The target was the SCP2 sterol-binding domain-containing protein from a Chloroflexota bacterium.

Target sequence: MAPHRSQAHHKNKENPMPEAKEVFSEIENRIKSKPEKAAGLNATYQFDLTGESWTLKIADGAATVSPGAAQSPNTTLIASTDDWMNIATGKLNPVQAFMQQKLKVKGDMGLAMKLQGLLQ

Starting nanobody (VHH), numbered sequentially along the chain: QVQLQESGGGLVQAGGSLRLSCAASGNFSDDVTEGWYRQAPGKEREFVAGIMEDGATVYADSVKGRFTISRDNAKNTVYLQMNSLKPEDTAVYYCAVLELPKDPGSGQKFYWGQGTQVTVSS

This is the structural model for those sequences.
């Protein structure tokens, strides 16, 4: 009974939420793993989160992620860091987030929808 | 300017059905998304269902399988079919149109209807 109640066992199995850097690295890798889905897409996406920005550039199946704002993004996605993490980890449907204004889009909405399709 | 008129609300017993309609008038952009939202007394307005310009739909978890959003473009009308209604569905239901941004610096814009009361008695 006592060993079964050990809190250390439960702590060792917990998977913490990823940080923004890790989420964007995973997005980059996902796009790179299926470059045919991004063929013909040339776009720069800016992500404005709580106190930080990220840039994703897609060019002919290649993807590059970097911290910071883009000079001339085609589309800017705006969400709190918490909401973005829920979207990126699948806890919140991105269309639902958009309709709830937890995800806001400036610029080309069509490109935002294409990005969603690439990450599914 | 887009103008929205909801109809179809009323009193219904639990387990019953209602169909809400939202007639839109005015100048429409081809790049709009329509949705239904609701607000119960003392609560914040919450998302219920949405339909994108390409016909894709999304639902709040609390209504999935019971509610269906649809659109008749010829009539500029969006519908919400509400089945298996529960007392917790009691609220004022609002139709909304969201203009989708096209240019950098443009933001999304909501247009709201006046609301229609739905009351589900036990």
């Amino acid at each position: 009974m006592a060993p079964h109640r050990s809190q250390a066992h439960h702590k060792n199995k917990e998977n913490p939420m990823p940080e923004a850097k890790e989420v964007f690295s995973e997005i980059e890798n996902r796009i790179k793993s299926k470059p045919e889905k991004a063929a013909g897409l040339n776009a720069t996406y800016q992500f404005d989160l709580t106190g930080e920005s990220w840039t994703l550039k897609i060019a002919d199946g290649a993807a590059t992620v970097s911290p910071g704002a883009a000079q001339s993004p085609n589309t800017t996605l705006i969400a709190s860091t918490d909401d973005w993490m829920n979207i990126a980890t699948g806890k919140l449907n991105p269309v639902q987030a958009f309709m709830q204004q937890k995800l806001k889009v400036k610029g080309d909405m069509g490109l935002a929808m294409k990005l969603q399709g690439l990450l599914q | 300017q887009v103008q929205l008129q909801e109809s179809g609300g009323g009193l219904v017993q639990a387990g019953g059905s209602l169909r809400l309609s939202c007639a839109a008038s005015g100048n429409f952009s081809d790049d709009v998304t329509e949705g239904w939202y609701r607000q119960a007394p003392g609560k914040e307005r919450e998302f219920v269902a949405g339909i994108m310009e390409d016909g894709a739909t999304v639902y709040a978890d609390s209504v999935k399988g019971r509610f269906t959003i649809s659109r008749d473009n010829a009539k500029n009308t969006v519908y919400l079919q509400m089945n298996s209604l529960k007392p917790e569905d009691t609220a004022v239901y609002y139709c909304a149109v969201l203009e989708l941004p096209k240019d950098p610096g443009s933001g999304q814009k909501f247009y709201w209807g006046q609301g229609t009361q739905v009351t589900v008695s036990s």

All structures and effects on binding described here were inferred by computation, and none was measured.

## Step 1: G50D + D54E + D103L

The combination G50D + D54E + D103L ranked worse than the starting design. In the binder's CDR2, Gly50 and Asp54 had only grazed target Met99 and Met113, respectively, while Asp103 in CDR3 had shared a backbone hydrogen bond with target Gly107. The variant could not be placed reliably on the target. A charge beside the nonpolar Met99 may have been unfavorable, but the mutations were not separated.

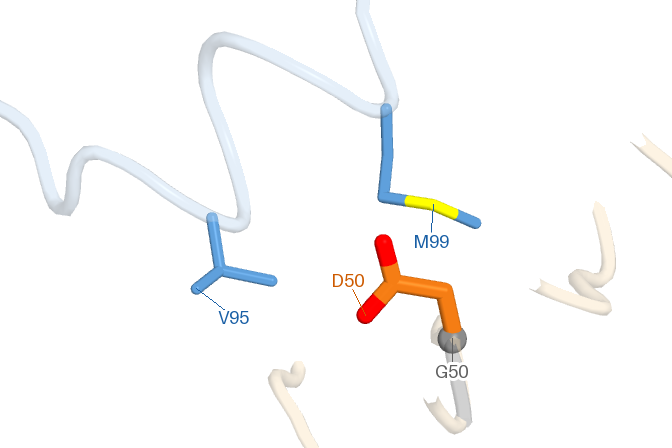
G50D laid onto the earlier pose near target Val95 and Met99, with the old side chain gray, the new one orange and target residues blue. These views use one predicted model apiece and draw its polar contacts as dashes; the text follows the consensus of the predictions, so the two can differ.

## Step 2: L98K

L98K also ranked worse than the start. Binder Leu98, in CDR3, had rested against target Phe98, and with lysine there the model found no convincing arrangement. A charged amine was probably a poor replacement for leucine at this hydrophobic contact.

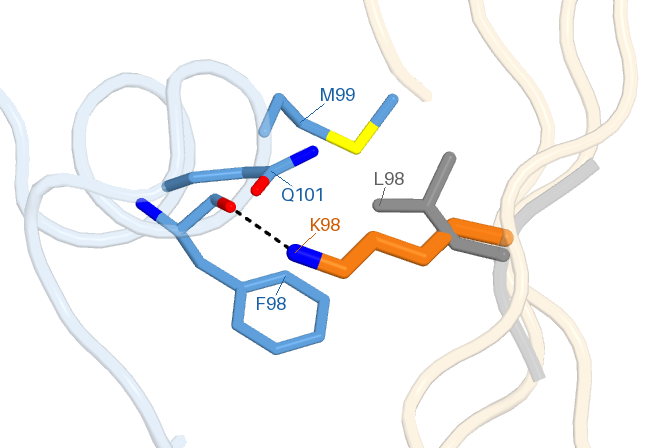
L98K with target Phe98, Met99 and Gln101.

## Step 3: G50F

With G50F, the design ranked worse than the start. The glancing contact of binder Gly50 with target Met99 gave way to an uncertain binding mode. Since neither the aspartate nor the phenylalanine variant fared well, the position may simply have lacked room for a larger residue.

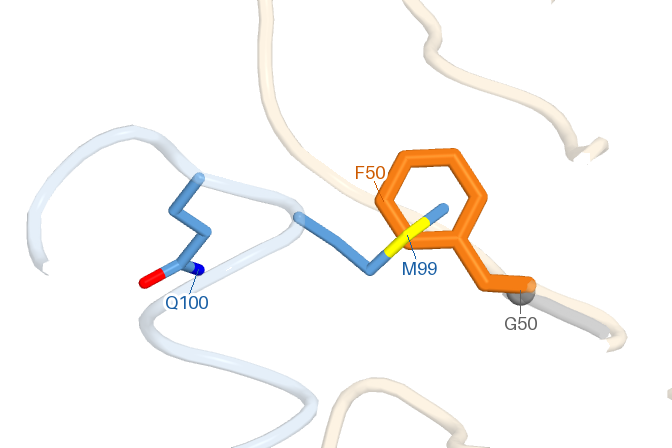
G50F laid onto the earlier pose, with target Met99 and Gln100.

## Step 4: F110T

F110T left the ranking about the same and was not kept. In CDR3, Phe110 had lain against target Gln101, which the shorter threonine scarcely reached. Binder Pro101 and Gln108 also lost contact with target Lys106 and Lys104, respectively, suggesting that these interactions contributed little in the starting design.

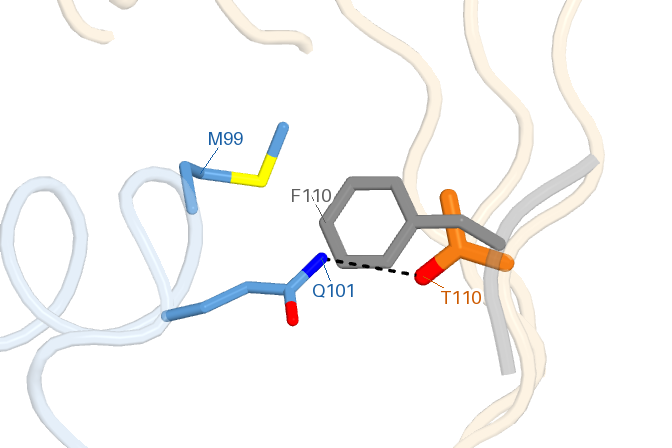
F110T with target Met99 and Gln101.

## Step 5: P101L

The P101L variant ranked about level with the start, which remained the best design so far. Pro101 in CDR3 had contacted target Val105 and Lys106 and made a backbone hydrogen bond with target Met109. Leucine only brushed target Gly110, the binder shifted, and its Met52 parted from target Met113. The contacts did not explain why these losses were tolerated.

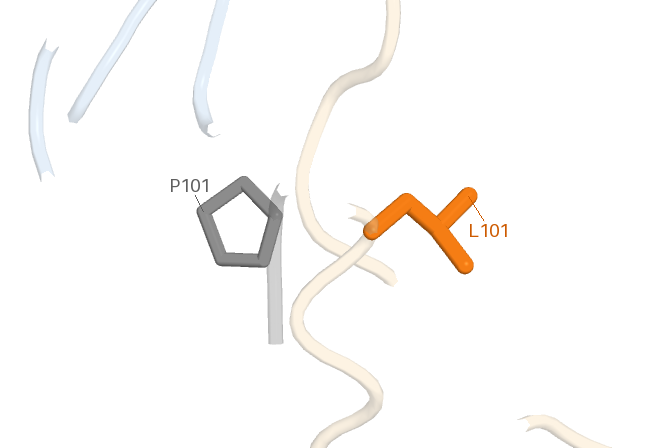
P101L with the old binder laid onto the new pose and no target residue near enough to draw.

## Step 6: G35T

G35T ranked worse than the starting design. Gly35, in CDR1, had been just within reach of target Met99, and the threonine variant yielded no dependable complex. As at binder position 50, glycine may have left space that the methionine needed.

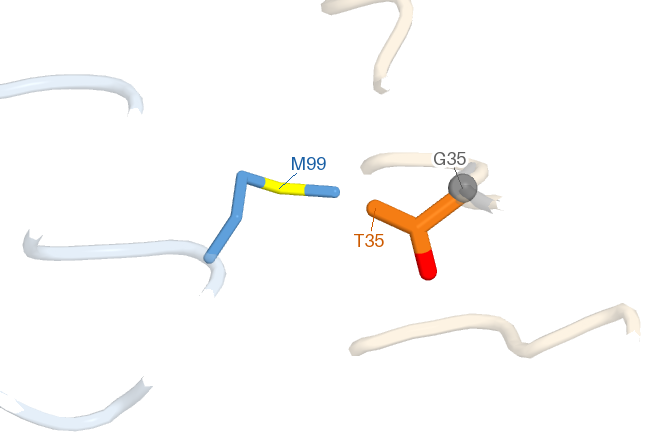
G35T laid onto the earlier pose, with target Met99.

## Step 7: P101S

Introducing P101S gave a design that ranked worse than the start. The binder proline's contacts with target Val105, Lys106 and Met109 could no longer be assessed, because the pose became uncertain. Given that leucine had been tolerated, serine's small size or polarity seemed a likelier cause than loss of the proline ring alone.

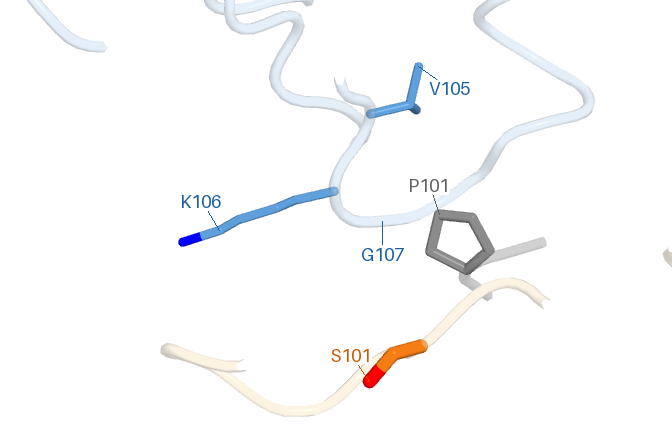
P101S laid onto the earlier pose, with target Val105, Lys106 and Gly107.

## Step 8: T33A

T33A ranked better than the start and became the best design so far. Thr33, in CDR1, had pressed against target Met99, whereas alanine touched it only lightly. Binder Tyr37 also lost its packing against Met99, as did binder Gln108 against target Lys104. These losses did not account for the gain, although removing a branched, partly polar side chain may have eased the fit around the methionine.

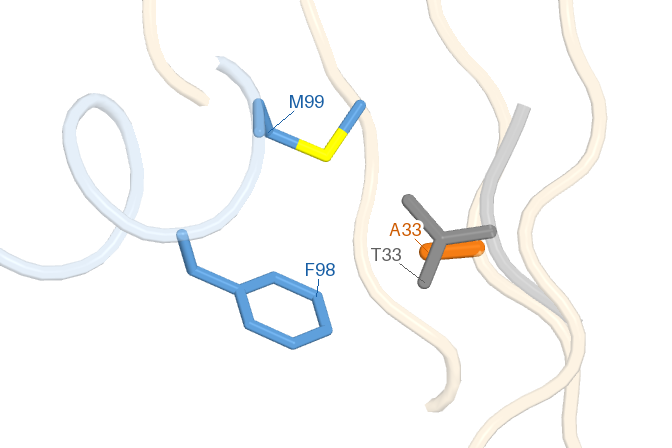
T33A with target Phe98 and Met99.

## Step 9: L100F

Added to the T33A design, L100F ranked worse. At this CDR3 position, both side chains lay against target Phe98 and Met109. Binder Tyr37 regained its packing with target Met99, but a backbone hydrogen bond between binder Ser106 and target Gly107 disappeared. The larger ring may have disturbed the loop without reaching any new partner.

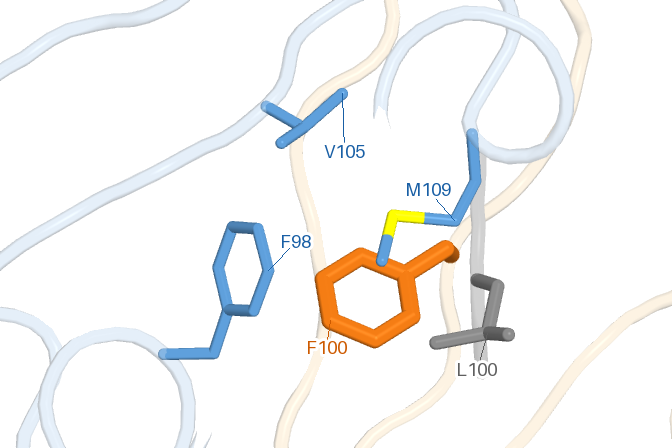
L100F with target Phe98, Val105 and Met109.

## Step 10: G35K + P101L + F110V

G35K + P101L + F110V ranked far worse than the T33A design. Binder Gly35 had bordered target Met99, Pro101 had engaged target Val105 and Met109, and Phe110 had met target Gln101. No trustworthy pose emerged for the variant. G35K was the likeliest cause, since threonine there had already ranked worse while P101L and a smaller residue at 110 had each been tolerated, but it was not tested alone.

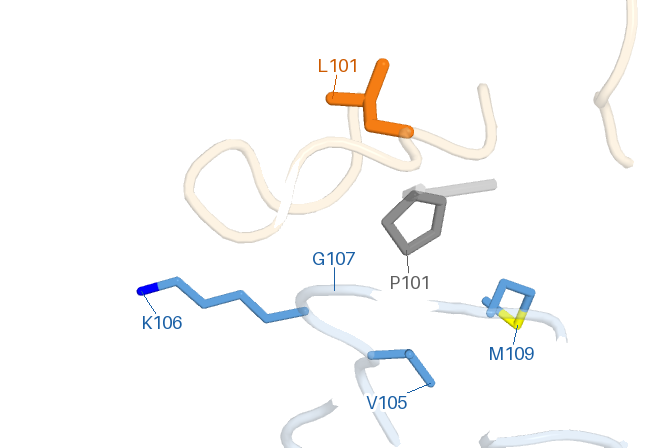
P101L with target Val105, Lys106, Gly107 and Met109.

## Step 11: G107V

With G107V, the design ranked better, and the mutation was carried forward alongside T33A. Binder Gly107, in CDR3, had only skimmed Val105 and Lys106 on a target strand. Valine settled against Lys106, and binder Gln108 recovered its contact with target Lys104. Lysine has a long hydrocarbon stem, which plausibly offered a suitable surface for a small hydrophobic side chain.

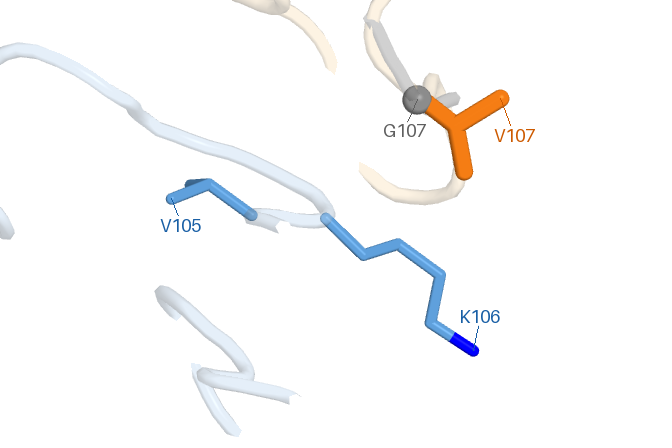
G107V with target Val105 and Lys106.

## Step 12: P101G

P101G ranked worse than the T33A + G107V design. Binder Pro101 had contacted target Val105 and Met109, with a backbone hydrogen bond to the latter, whereas glycine held no consistent contact. Binder Leu100 also left target Phe98, and binder Lys102 lost its backbone hydrogen bond to target Gly107. New contacts from binder Val32 to target Met109 and binder Asp54 to target Met113 apparently did not compensate. Together with the serine and leucine results, this suggested that position 101 needed some nonpolar bulk.

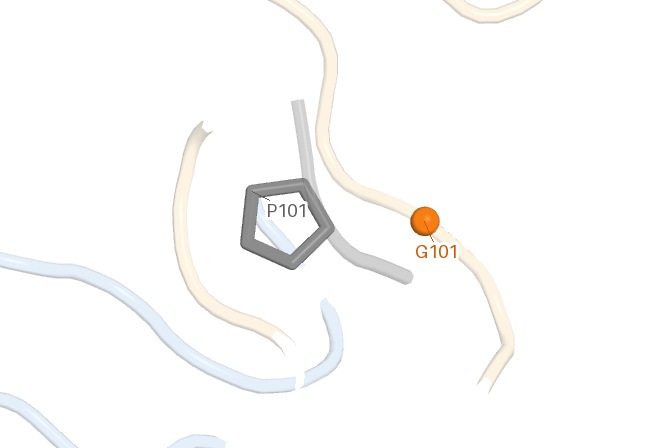
P101G with the old binder laid onto the new pose and no target residue within drawing range.

## Step 13: L98N + Q108Y + F110W

The CDR3 combination L98N + Q108Y + F110W ranked better and joined T33A + G107V in the best design so far. Binder Leu98 had contacted target Phe98 and Met99, of which asparagine kept only Phe98. Binder Gln108 had lain against target Phe98 and Lys104 and hydrogen-bonded to the backbone of Val105. Tyrosine instead rested against target Val105 and Met109, paired backbone to backbone with Val105, and hydrogen-bonded to the backbone of target Gly107. At binder position 110, tryptophan extended the contact from target Gln101 alone to Phe98 and Met99 as well.

The binder also shifted. Its Tyr37 gained a hydrogen bond to target Gln101, its Trp112 reached the same glutamine, and its Val107 met target Lys104. Meanwhile, binder Phe47, Leu100 and Pro101 lost contact with target Gln96, Phe98 and Val105, respectively. The larger aromatic residues may have covered the hydrophobic surface more fully while backbone pairing anchored the loop, but no single mutation could be credited.

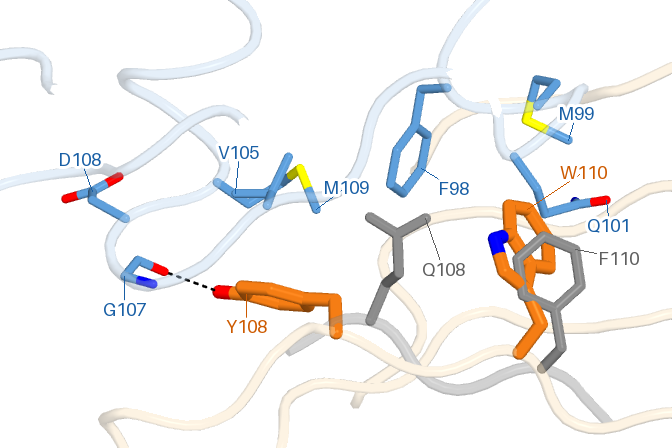
Q108Y + F110W with target Phe98, Met99, Gln101, Val105, Gly107, Asp108 and Met109.

## Step 14: S106K

S106K ranked far worse than the best design so far. At this CDR3 position, serine and lysine alike made only marginal contact with target Val105 and Lys106. Binder Phe47 regained target Gln96, but binder Tyr37 lost its hydrogen bond to target Gln101. Repulsion from the target's Lys106 may have contributed, although the direct contacts revealed little.

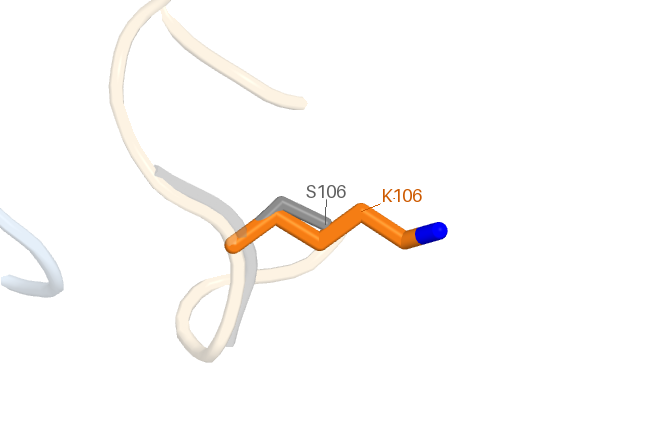
S106K, with no target residue close enough to draw.

## Step 15: S106R

The S106R variant likewise ranked far worse. Arginine remained at the fringe of target Val105 and Lys106, as serine had, and binder Phe47 again recovered target Gln96. This time target Gln101 lost both its hydrogen bond with binder Tyr37 and its contact with binder Trp112. Similar results for two long, basic residues pointed to charge or size, without distinguishing them.

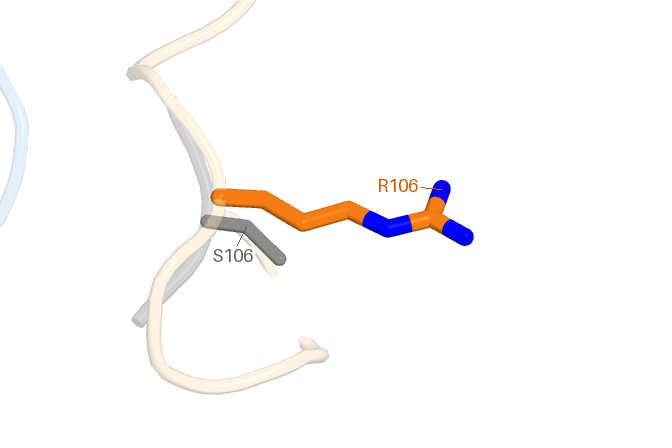
S106R, with no target residue near enough to appear.

## Step 16: G105S

G105S ranked about the same as the best design so far and was not retained. Both glycine and serine at this CDR3 position only grazed target Lys106, consistent with a peripheral site that could accept a small side chain.

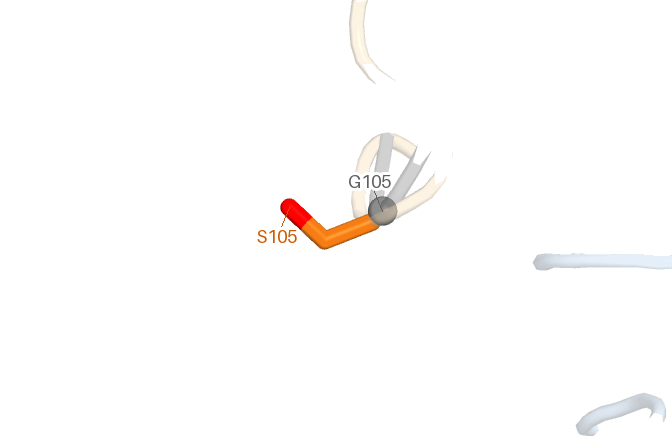
G105S, with no target residue within drawing range.

## Step 17: Y59S + Y108Q + W110Y

With Y59S + Y108Q + W110Y, the design ranked far worse. In CDR2, Tyr59 had made a backbone hydrogen bond to target Gln96, which serine hardly touched. Restoring binder Gln108 exchanged the tyrosine's hydrogen bonds and packing around target Val105, Gly107 and Met109 for a contact with target Phe98. Binder Tyr110 kept target Gln101 but lacked tryptophan's reach to Phe98 and Met99.

As the pose moved, binder Phe47, Val58 and Leu100 gained contacts with target Gln96, Asn93 and Phe98, respectively. However, binder Tyr37 and Trp112 lost their links to target Gln101, and binder Val107 left target Lys104. This reversal of much of step 13 supported a role for Tyr108 and Trp110, though Y59S could also have contributed.

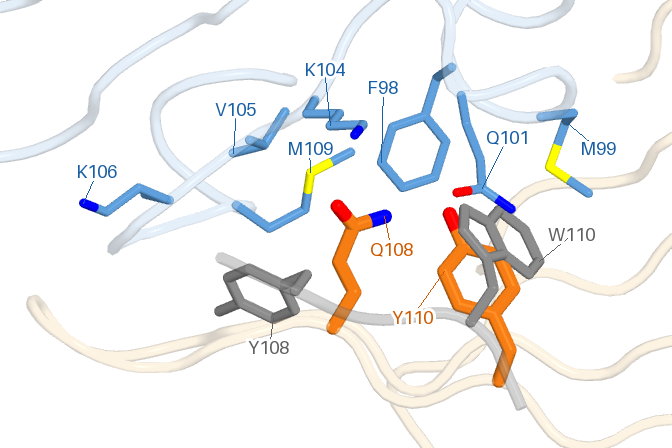
Y108Q + W110Y with target Phe98, Met99, Gln101, Lys104, Val105, Lys106 and Met109.

## The resulting design and its interface

The best design overall came from step 13 and carried T33A + L98N + G107V + Q108Y + F110W. It ranked far better than the start, and its interface was predicted with confidence.

Final sequence: QVQLQESGGGLVQAGGSLRLSCAASGNFSDDVAEGWYRQAPGKEREFVAGIMEDGATVYADSVKGRFTISRDNAKNTVYLQMNSLKPEDTAVYYCAVNELPKDPGSVYKWYWGQGTQVTVSS

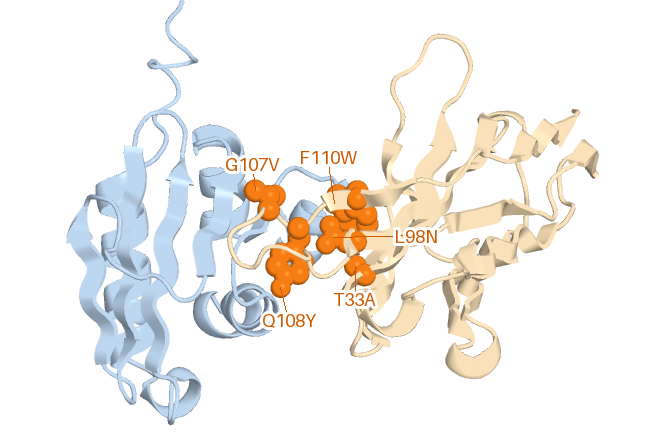
The whole final complex, with the target pale blue, the binder pale orange and the side chains that differ from the start as orange spheres.

The predictions favored a binder that surrounded the target's helical Val95, Phe98 and Met99 with largely nonpolar side chains. Binder Ala33, Tyr37, Phe47, Val58 and Trp110 gathered around Met99, while binder Met52 spanned target Val95, Phe98 and Met113. Polar contacts accompanied this packing: binder Tyr37 hydrogen-bonded to target Gln101 and the Met99 backbone, and binder Tyr59 made a backbone hydrogen bond to target Gln96.

In CDR3, the predictions favored valine at 107, against target Lys104 and Lys106. They also favored, as a group, a neutral asparagine at 98 beside target Phe98, a tyrosine at 108 that paired with the target strand at Val105 and covered Met109, and a broad tryptophan at 110 across target Phe98, Met99 and Gln101.

Designs ranked worse with lysine at binder position 98, phenylalanine at 100, serine or glycine at 101, and especially a long basic residue at 106. Next to target Met99, predicted binding was best served by keeping binder positions 33, 35 and 50 small, with alanine at the first and glycine at the other two.